Designing a minibinder against a YbgC/YbaW acyl-CoA thioester hydrolase

The starting design is a 79-residue minibinder that lays a strand and several helices against the target, a YbgC/YbaW family acyl-CoA thioester hydrolase from Anaerofustis. Nothing here is measured in a lab: structures and outcomes alike are computed predictions.

Target sequence: MKDYEHKARYHETDKMGIIHHSNYIKWYEDARINFMDILGISYKKMEEAQIISPVLEVRSEYKNMVYFDDTVIIHVDIVKYNGIRLELKYIITNKESGEIVNIGYSKHCFLHNGKIINLKKHAPNFHEMFLNASKSI

Starting design: GRVVRITSPDFDAELEIRPDGSAVLTIRMRPENLEKILDAAAKLTDRELEALSDRIPPSASFEAVAELAHEIWARALGR

Modelled complex:
């Protein structure tokens, strides 16, 4: 699976040229959408089934700074999935140096028309895709 | 490291700032135990699961909390 790449933009920096901490949350979202697309579980397909996956928690570990025009690579792993809860990990590295710049975590549930659901019951096709992706193979 | 708490009606957040400039930010929707309840939700009836739906707040911006955290981080490091 090819990891997500993002080139840090000028408007993402603070006045000192450092990527603002809020942008990492946007980067997690972009990488998450890309990851789901690769799995065949696109947000578009989920929305067509009237299923959304809100974020309940974000943890971000800011290890090294990122600057304008740096390219980062974002690797996404599923660290927990049980049909009701999805937990993702994001490992962000500087492409040129190979250094880890950030580690992120996000926790999600699934809603169908505003109600918390178990995908195993409501959307077994999506459930099997997430379940298979959560296994080490 | 220095720990700063950021609270709002929708979120409970904690920012740890380390001397080397690294940091850890955790932003949780209230109530704080919601994810633990949902971890056990496979044992819940449909009625119990539906009742938990009211605990999911309307759309709120994790980005806005992280924006405030960046300003606190920058000030703490003299930037």
């Amino acid at each position: 699976m090819k990891d997500y790449e993002h080139k840090a933009r000028y408007h993402e920096t603070d006045k000192m040229g450092i990527i603002h901490h809020s942008n990492y949350i946007k980067w997690y979202e972009d990488a998450r959408i890309n990851f789901m697309d690769i799995l065949g579980i696109s947000y578009k397909k989920m929305e067509e089934a009237q299923i959304i996956s809100p974020v309940l928690e974000v943890r971000s570990e800011y290890k090294n700074m990122v600057y304008f025009d740096d390219t980062v690579i974002i690797h996404v792993d599923i660290v927990k999935y049980n049909g009701i809860r999805l937990e993702l990990k994001y490992i962000i590295t500087n492409k040129e140096s190979g250094e880890i710049v950030n580690i992120g975590y996000s926790k999600h549930c699934f809603l169908h028309n505003g109600k918390i659901i178990n995908l195993k019951k409501h959307a077994p096709n999506f459930h099997e895709m997430f379940l298979n992706a959560s296994k080490s193979i | 490291g220095r720990v700063v708490r950021i609270t709002s009606p929708d979120f409970d957040a904690e920012l740890e700032i380390r001397p080397d400039g690294s940091a850890v930010l955790t932003i949780r929707m209230r109530p704080e135990n919601l994810e633990k309840i949902l971890d056990a939700a496979a044992k819940l009836t449909d009625r119990e699961l539906e009742a938990l739906s009211d605990r999911i707040p309307p759309s709120a911006s994790f980005e806005a909390v992280a924006e405030l955290a960046h300003e606190i981080w920058a000030r703490a490091l003299g930037r």

The binder's third strand pairs with a target strand, backbone to backbone: binder Ala23, Leu25, Ile27 and Met29 hydrogen-bond to target Tyr62, Ser60, Val58 and Leu56, respectively. On the binder's third helix, Phe62 sits between target Ile25 and that strand, while His70 and Trp73 meet target His21. The first two helices lie near target Ile116. Each trial changes binder residues in the baseline, the best design so far.

Problem: In trial 1, what does Met29Ile/Leu52Glu/Ser53Gly do?

Solution: It is predicted to be beneficial and becomes the baseline. Ile29 keeps methionine's backbone bond and packing with target Leu56, and its branched side chain may suit a strand better. Glu52, like the leucine, only grazes target Ile116. In the adjoining loop, Gly53 gives up serine's contact with target Lys115 and hydrogen bond to the Ile116 backbone. These contacts do not explain the gain, and no single substitution can be credited.

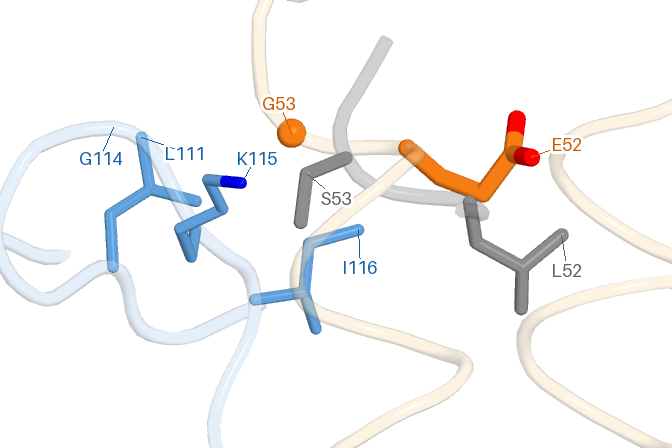
Ser53Gly and Leu52Glu near target Gly114, Lys115 and Ile116, with old side chains gray, new ones orange and target residues blue. Each close-up shows one of several predicted models, with close polar atoms joined by dashes; some don't hold up in repeat predictions, and the text doesn't count them.

Problem: How does Leu25Pro/Glu35Lys fare in trial 2?

Solution: The prediction is strongly deleterious, and the binder can no longer be placed reliably. Proline lacks the amide hydrogen used in strand pairing, so it probably disrupts the link to target Ser60. Lys35 also reverses a first-helix charge that forms salt bridges with target Arg85 and Lys107 in the baseline.

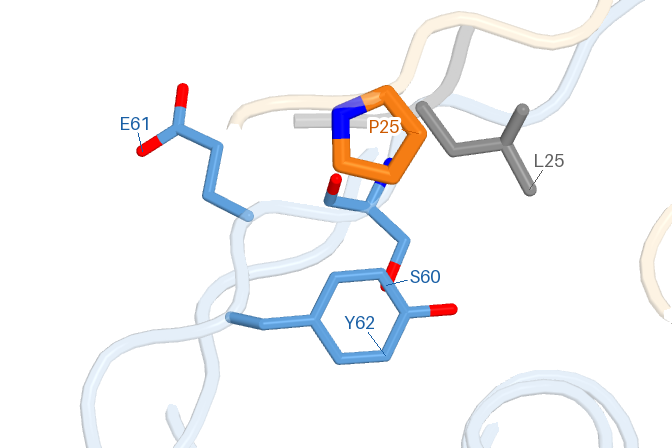
Leu25Pro beside target Ser60, Glu61 and Tyr62.

Problem: What follows from Leu25Ile/Glu52Met/Ala66Trp in trial 3?

Solution: This set is predicted to be strongly deleterious. Ile25 keeps the backbone bond to target Ser60 and adds contact with Tyr62, while Met52 sits clear of the target. Trp66 trades alanine's contact with target Ser22 for Ile25 and Lys26. Its bulk may displace the third helix, since binder Phe62 loses target Leu56 and Glu57.

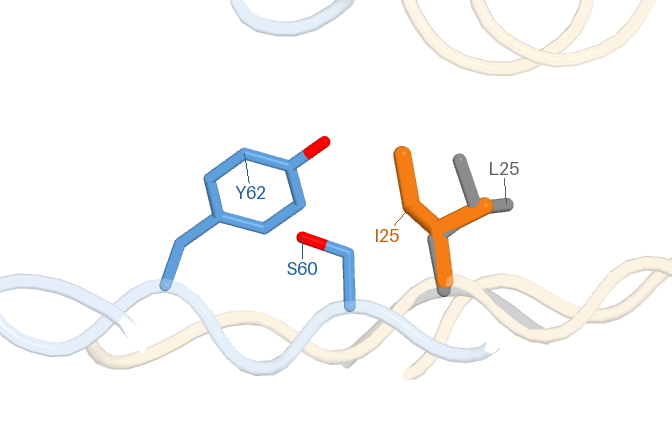
Leu25Ile beside target Ser60 and Tyr62.

Problem: Trial 4 makes Ser22Leu/Ile29Tyr/Glu52Lys. What is the effect?

Solution: It is predicted to be deleterious. Leu22 still touches target Lys63, Tyr29 retains the bond and packing with target Leu56, and Lys52 has no lasting contact. Elsewhere, binder Val24, Ile56 and His70 each lose some packing, though Thr26 gains a hydrogen bond to target Arg59. The larger strand residues may disturb the fit indirectly.

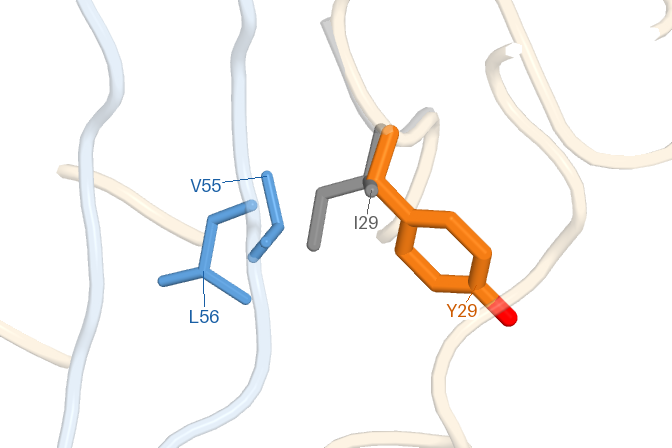
Ile29Tyr beside target Val55 and Leu56.

Problem: What does Ala23Ser/Leu38Met bring in trial 5?

Solution: The pair is predicted to be beneficial and is carried forward as the baseline. Ser23 keeps the backbone pairing with target Tyr62, and its hydroxyl allows a new hydrogen bond to target His21. As the pose shifts, Met38 in the first helix exchanges target Arg85 and Cys109 for Leu111 and Gly114, retaining Ile116. Its flexible, nonpolar chain may suit that patch. Either substitution could offset the lost salt bridge between binder Glu35 and target Arg85.

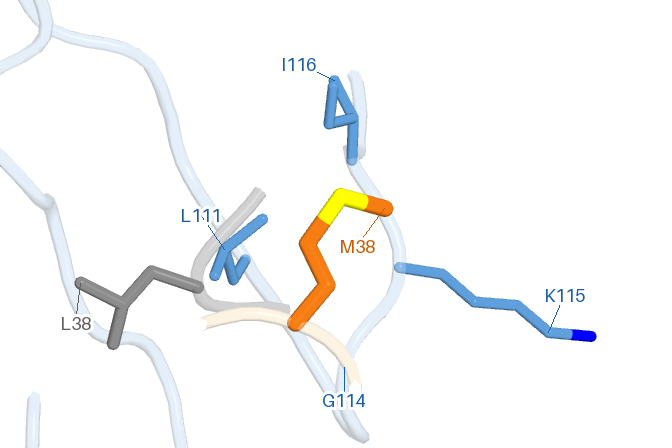
Leu38Met near target Leu111, Gly114 and Ile116, with the old binder laid onto the new pose.

Problem: How does trial 6, Asp46Phe/Phe62Tyr/Glu63Tyr, compare with the baseline?

Solution: The computed effect is deleterious. Phe46 forfeits aspartate's hydrogen bond to target Gln50, and Tyr63 loses glutamate's packing against target Ile25 and Lys26. Binder Tyr62 leaves target Leu56, Glu57 and Val58, reaching Tyr28, Glu29 and His108 and hydrogen-bonding to Tyr90 and Ser106. The binder shifts and Ser23 loses target His21, so the new bonds seem to come at the expense of the earlier fit.

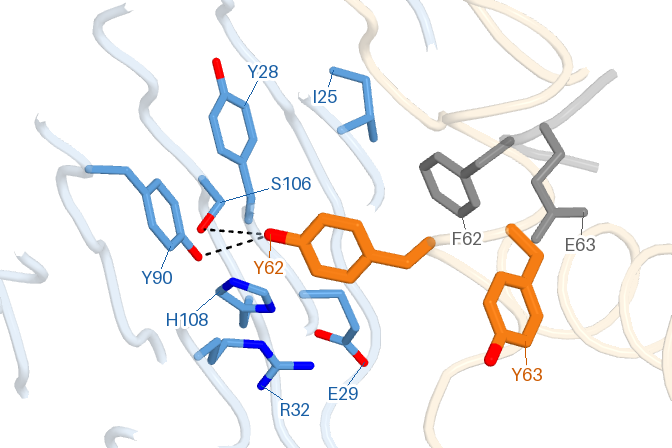
Phe62Tyr and Glu63Tyr near target Ile25, Tyr28, Glu29, Tyr90 and Ser106, with the old binder laid onto the new pose.

Problem: What happens with Ser22Val/Arg55Leu/Phe62Leu in trial 7?

Solution: Together they are predicted to be deleterious. Val22 remains at the fringe, and Leu55 drops arginine's faint contact with target Glu47. Leu62 keeps target Ile25 and Val55 but swaps Leu56, Glu57 and Val58 for Tyr28 and Glu29, in a shifted pose. Hydrophobicity alone may not replace the shape of the phenyl ring.

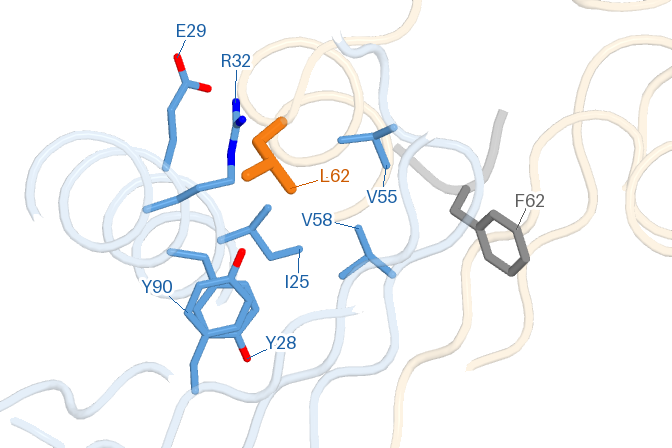
Phe62Leu near target Ile25, Tyr28, Glu29 and Val55, with the old binder laid onto the new pose.

Problem: Trial 8 combines Arg55Leu/Ala66Asn. How does it fare?

Solution: A deleterious effect is predicted. Leu55 again has no lasting target contact. Asn66 extends beyond target Ser22 to Ile25 and Lys26, and the binder adopts a different pose. As with tryptophan, a larger residue here may crowd the target helix.

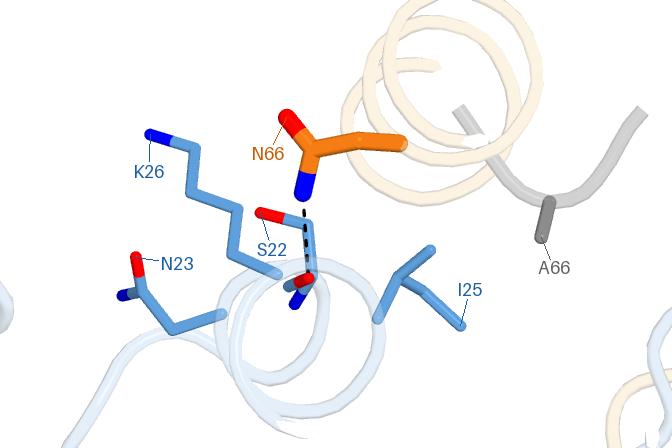
Ala66Asn near target Ser22, Ile25 and Lys26, with the old binder laid onto the new pose.

Problem: What is the outcome of Ile27Thr/Arg28Phe/His70Gln in trial 9?

Solution: It is predicted to be deleterious. Thr27 stays paired with target Val58 and adds a hydrogen bond to its backbone. Phe28 still lies against target Glu57 but cannot form arginine's salt bridge. Gln70 merely brushes target Ser22, whereas histidine hydrogen-bonds to Asp14 and His21 and rests on His20. Losing these polar anchors plausibly explains why the binder docks differently.

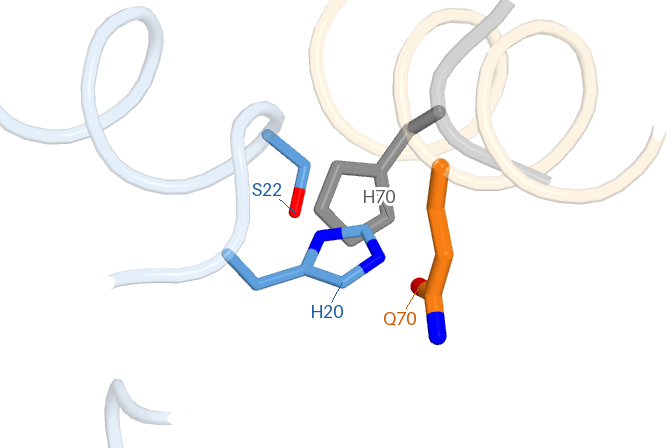
His70Gln near target His20 and Ser22, with the old binder laid onto the new pose.

Problem: In trial 10, what comes of Phe62Tyr/Ala74Val?

Solution: This pair is predicted to be deleterious. Binder Tyr62 keeps most of phenylalanine's packing and hydrogen-bonds to the backbone of target Val55 and Leu56. Val74 reaches target Met16, which alanine does not. The added contacts leave the decline unexplained, though burying a hydroxyl may cost more than its bonds return.

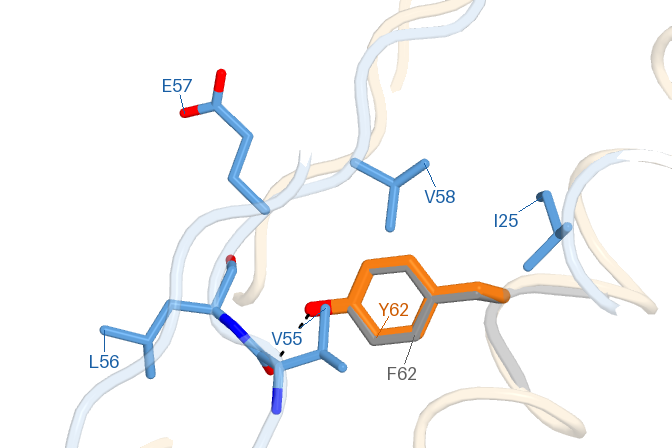
Phe62Tyr among target Ile25, Val55, Leu56, Glu57 and Val58.

Problem: What does Ile56Glu/Glu63Arg/Ala66Thr do in trial 11?

Solution: The prediction is deleterious. In the loop, Glu56 loses the backbone hydrogen bond to target Glu47, perhaps through charge repulsion. Arg63 removes a like-charge pairing with target Glu29 but also leaves Ile25 and Lys26. Thr66 now touches both, and the pose shifts, taking binder Phe62 off target Leu56 and Glu57. Crowding at position 66 is again a possible cause.

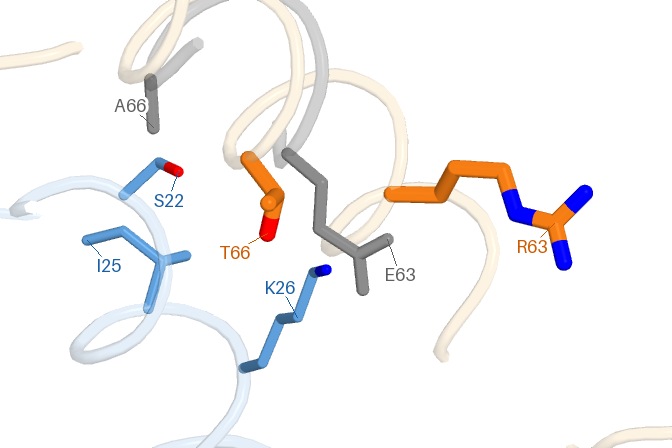
Ala66Thr and Glu63Arg near target Ser22, Ile25 and Lys26, with the old binder laid onto the new pose.

Problem: How does the design respond to Val24Ile/Pro57His/Arg79Tyr in trial 12?

Solution: These substitutions are predicted to be deleterious. Ile24 rests on target Arg59 and Glu61 just as valine does. His57 loses proline's contact with target Ile52, and the terminal Tyr79 loses arginine's with Met65. The binder sits differently, possibly because proline helps hold the loop in shape.

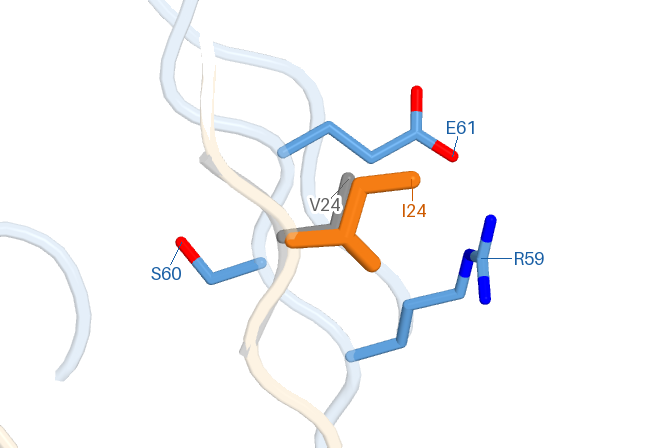
Val24Ile beside target Arg59, Ser60 and Glu61.

Problem: Trial 13 introduces Leu25Trp/Ile29Tyr/Ile37Tyr. What results?

Solution: The predicted effect is strongly deleterious. Trp25 keeps the backbone bond to target Ser60 and presses against Ile25, Val58 and Tyr62, hydrogen-bonding to the last. Tyr29 stays paired with target Leu56 but no longer packs against it, and Tyr37 loses isoleucine's light touch on target Pro54 and Leu111. The pose shifts and binder Phe62 loses target Ile25, suggesting that tryptophan competes for its space.

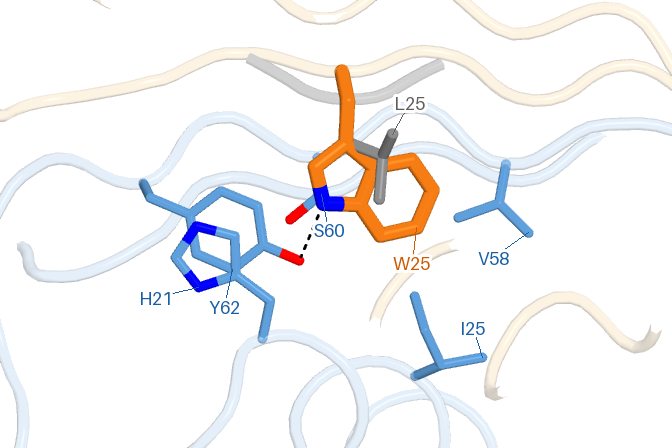
Leu25Trp among target Ile25, Val58, Ser60 and Tyr62.

Problem: What about Ile29Glu/Ile56Val in trial 14?

Solution: It is predicted to be strongly deleterious. Glu29 preserves the backbone bond and packing with target Leu56, but puts a charge against a hydrophobic side chain, which is probably costly. Val56 loses the loop's backbone bond to target Glu47, and binder Arg79 leaves target Met65.

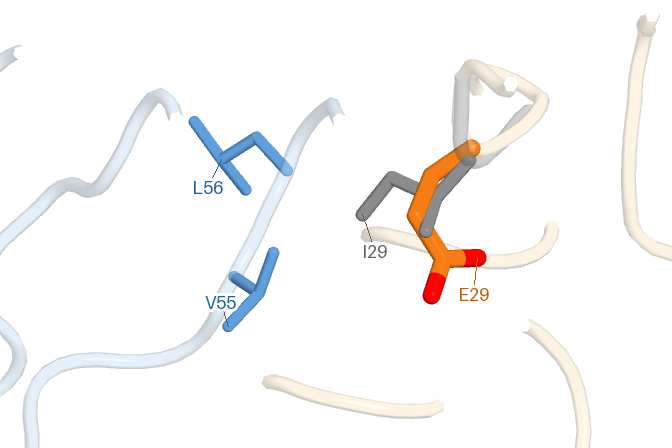
Ile29Glu beside target Val55 and Leu56.

Problem: In trial 15, how does Ile27Tyr/Ile29Leu/Glu63Ser fare?

Solution: A strongly deleterious effect is predicted. Tyr27 and Leu29 remain paired with target Val58 and Leu56. The short Ser63 loses target Ile25 and only skims Ser22 and Lys26, while binder Phe62 loses target Leu56. These modest changes hardly explain so large a decline. Removing both strand-favoring isoleucines may unsettle the binder's own structure.

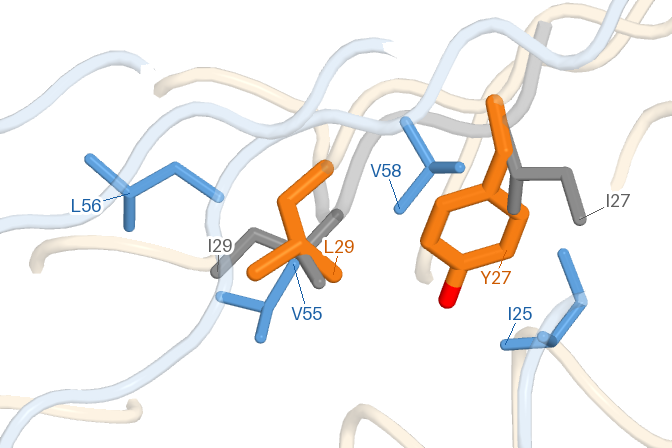
Ile27Tyr and Ile29Leu near target Ile25, Val55, Leu56 and Val58.

Problem: What is the effect of Ile27Thr/Ile37Arg/Phe62Ala in trial 16?

Solution: The set is predicted to be deleterious. Thr27 holds the pairing with target Val58, and Arg37 makes no lasting contact. Of the target residues around phenylalanine, Ala62 reaches only Val58, probably leaving a hydrophobic hollow unfilled. The pose shifts, moving binder Met38 off target Leu111 and Gly114.

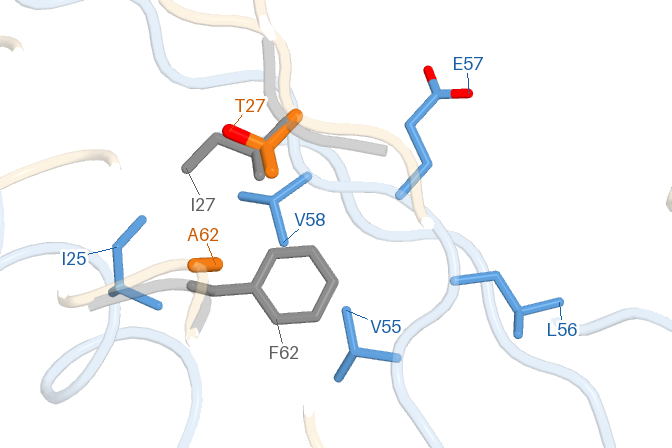
Phe62Ala and Ile27Thr near target Ile25, Val55, Leu56 and Val58.

Problem: Trial 17 makes Asp46Thr/Ile56Val. What follows?

Solution: The computed outcome is deleterious. Thr46 loses the hydrogen bond to target Gln50, and Val56 the backbone bond to target Glu47. The binder shifts and Ser23 loses target His21. Both valine and glutamate at position 56 accompany loss of the Glu47 bond, suggesting that isoleucine helps position the loop's backbone.

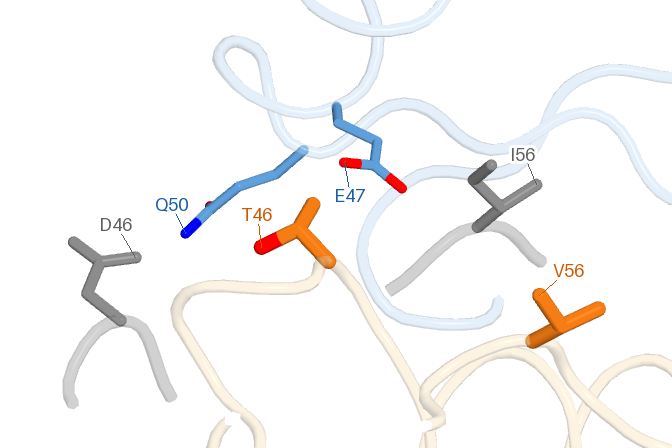
Ile56Val and Asp46Thr near target Glu47 and Gln50, with the old binder laid onto the new pose.

Problem: What does Val24Glu/Ser59His do in trial 18?

Solution: It is predicted to be deleterious. Glu24 keeps valine's packing and gains a salt bridge with target Arg59, but also lies close to the negative Glu61, which may cancel the benefit. His59 loses serine's slight contact with target Glu29. In the shifted pose, binder Ser23 loses target His21 and Met38 loses target Leu111.

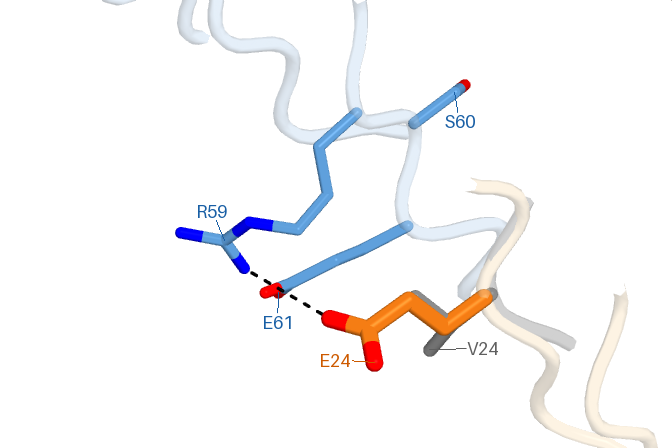
Val24Glu beside target Arg59, Ser60 and Glu61.

The best design overall comes from trial 5 and carries Ala23Ser/Met29Ile/Leu38Met/Leu52Glu/Ser53Gly. It is predicted to improve on the start, with a confidently modelled interface.

Final design: GRVVRITSPDFDAELEIRPDGSSVLTIRIRPENLEKIMDAAAKLTDRELEAEGDRIPPSASFEAVAELAHEIWARALGR

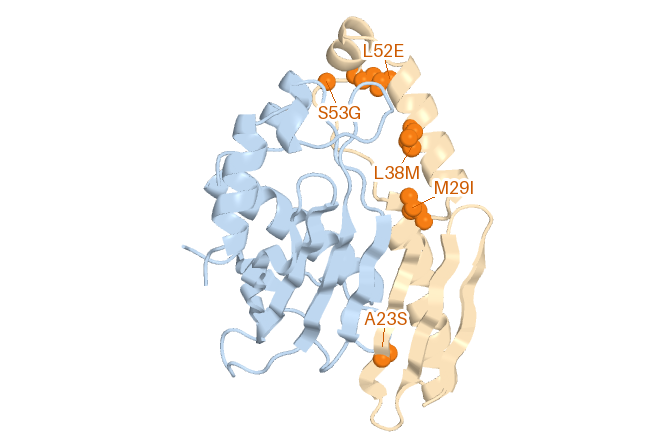
The whole final complex, with the target pale blue, the binder pale orange and the side chains that differ from the start as orange spheres.

Because substitutions come in groups, the preferences at single positions are inferences. The predictions favor a binder strand paired with the target from Leu56 to Tyr62. Along it, they favor serine at binder position 23 to reach target His21, an uncharged valine at 24, leucine at 25, isoleucines at 27 and 29, and arginine at 28 opposite target Glu57.

On the third helix, they favor Phe62 between target Ile25 and Val58, Glu63 against target Ile25 and Lys26, a small Ala66 facing target Ser22, and His70 bonded to target Asp14 and His21. Binder Met38 covers target Leu111 and Ile116, while binder Asp46, Ile56 and Pro57 hold target Gln50, Glu47 and Ile52.

The predictions disfavor proline or bulky aromatics in the pairing strand, a charge at binder position 29, larger residues at 66, and smaller or hydroxyl-bearing replacements for Phe62. An added hydrogen bond or salt bridge is often not enough to improve a design, particularly when existing packing is lost along the way.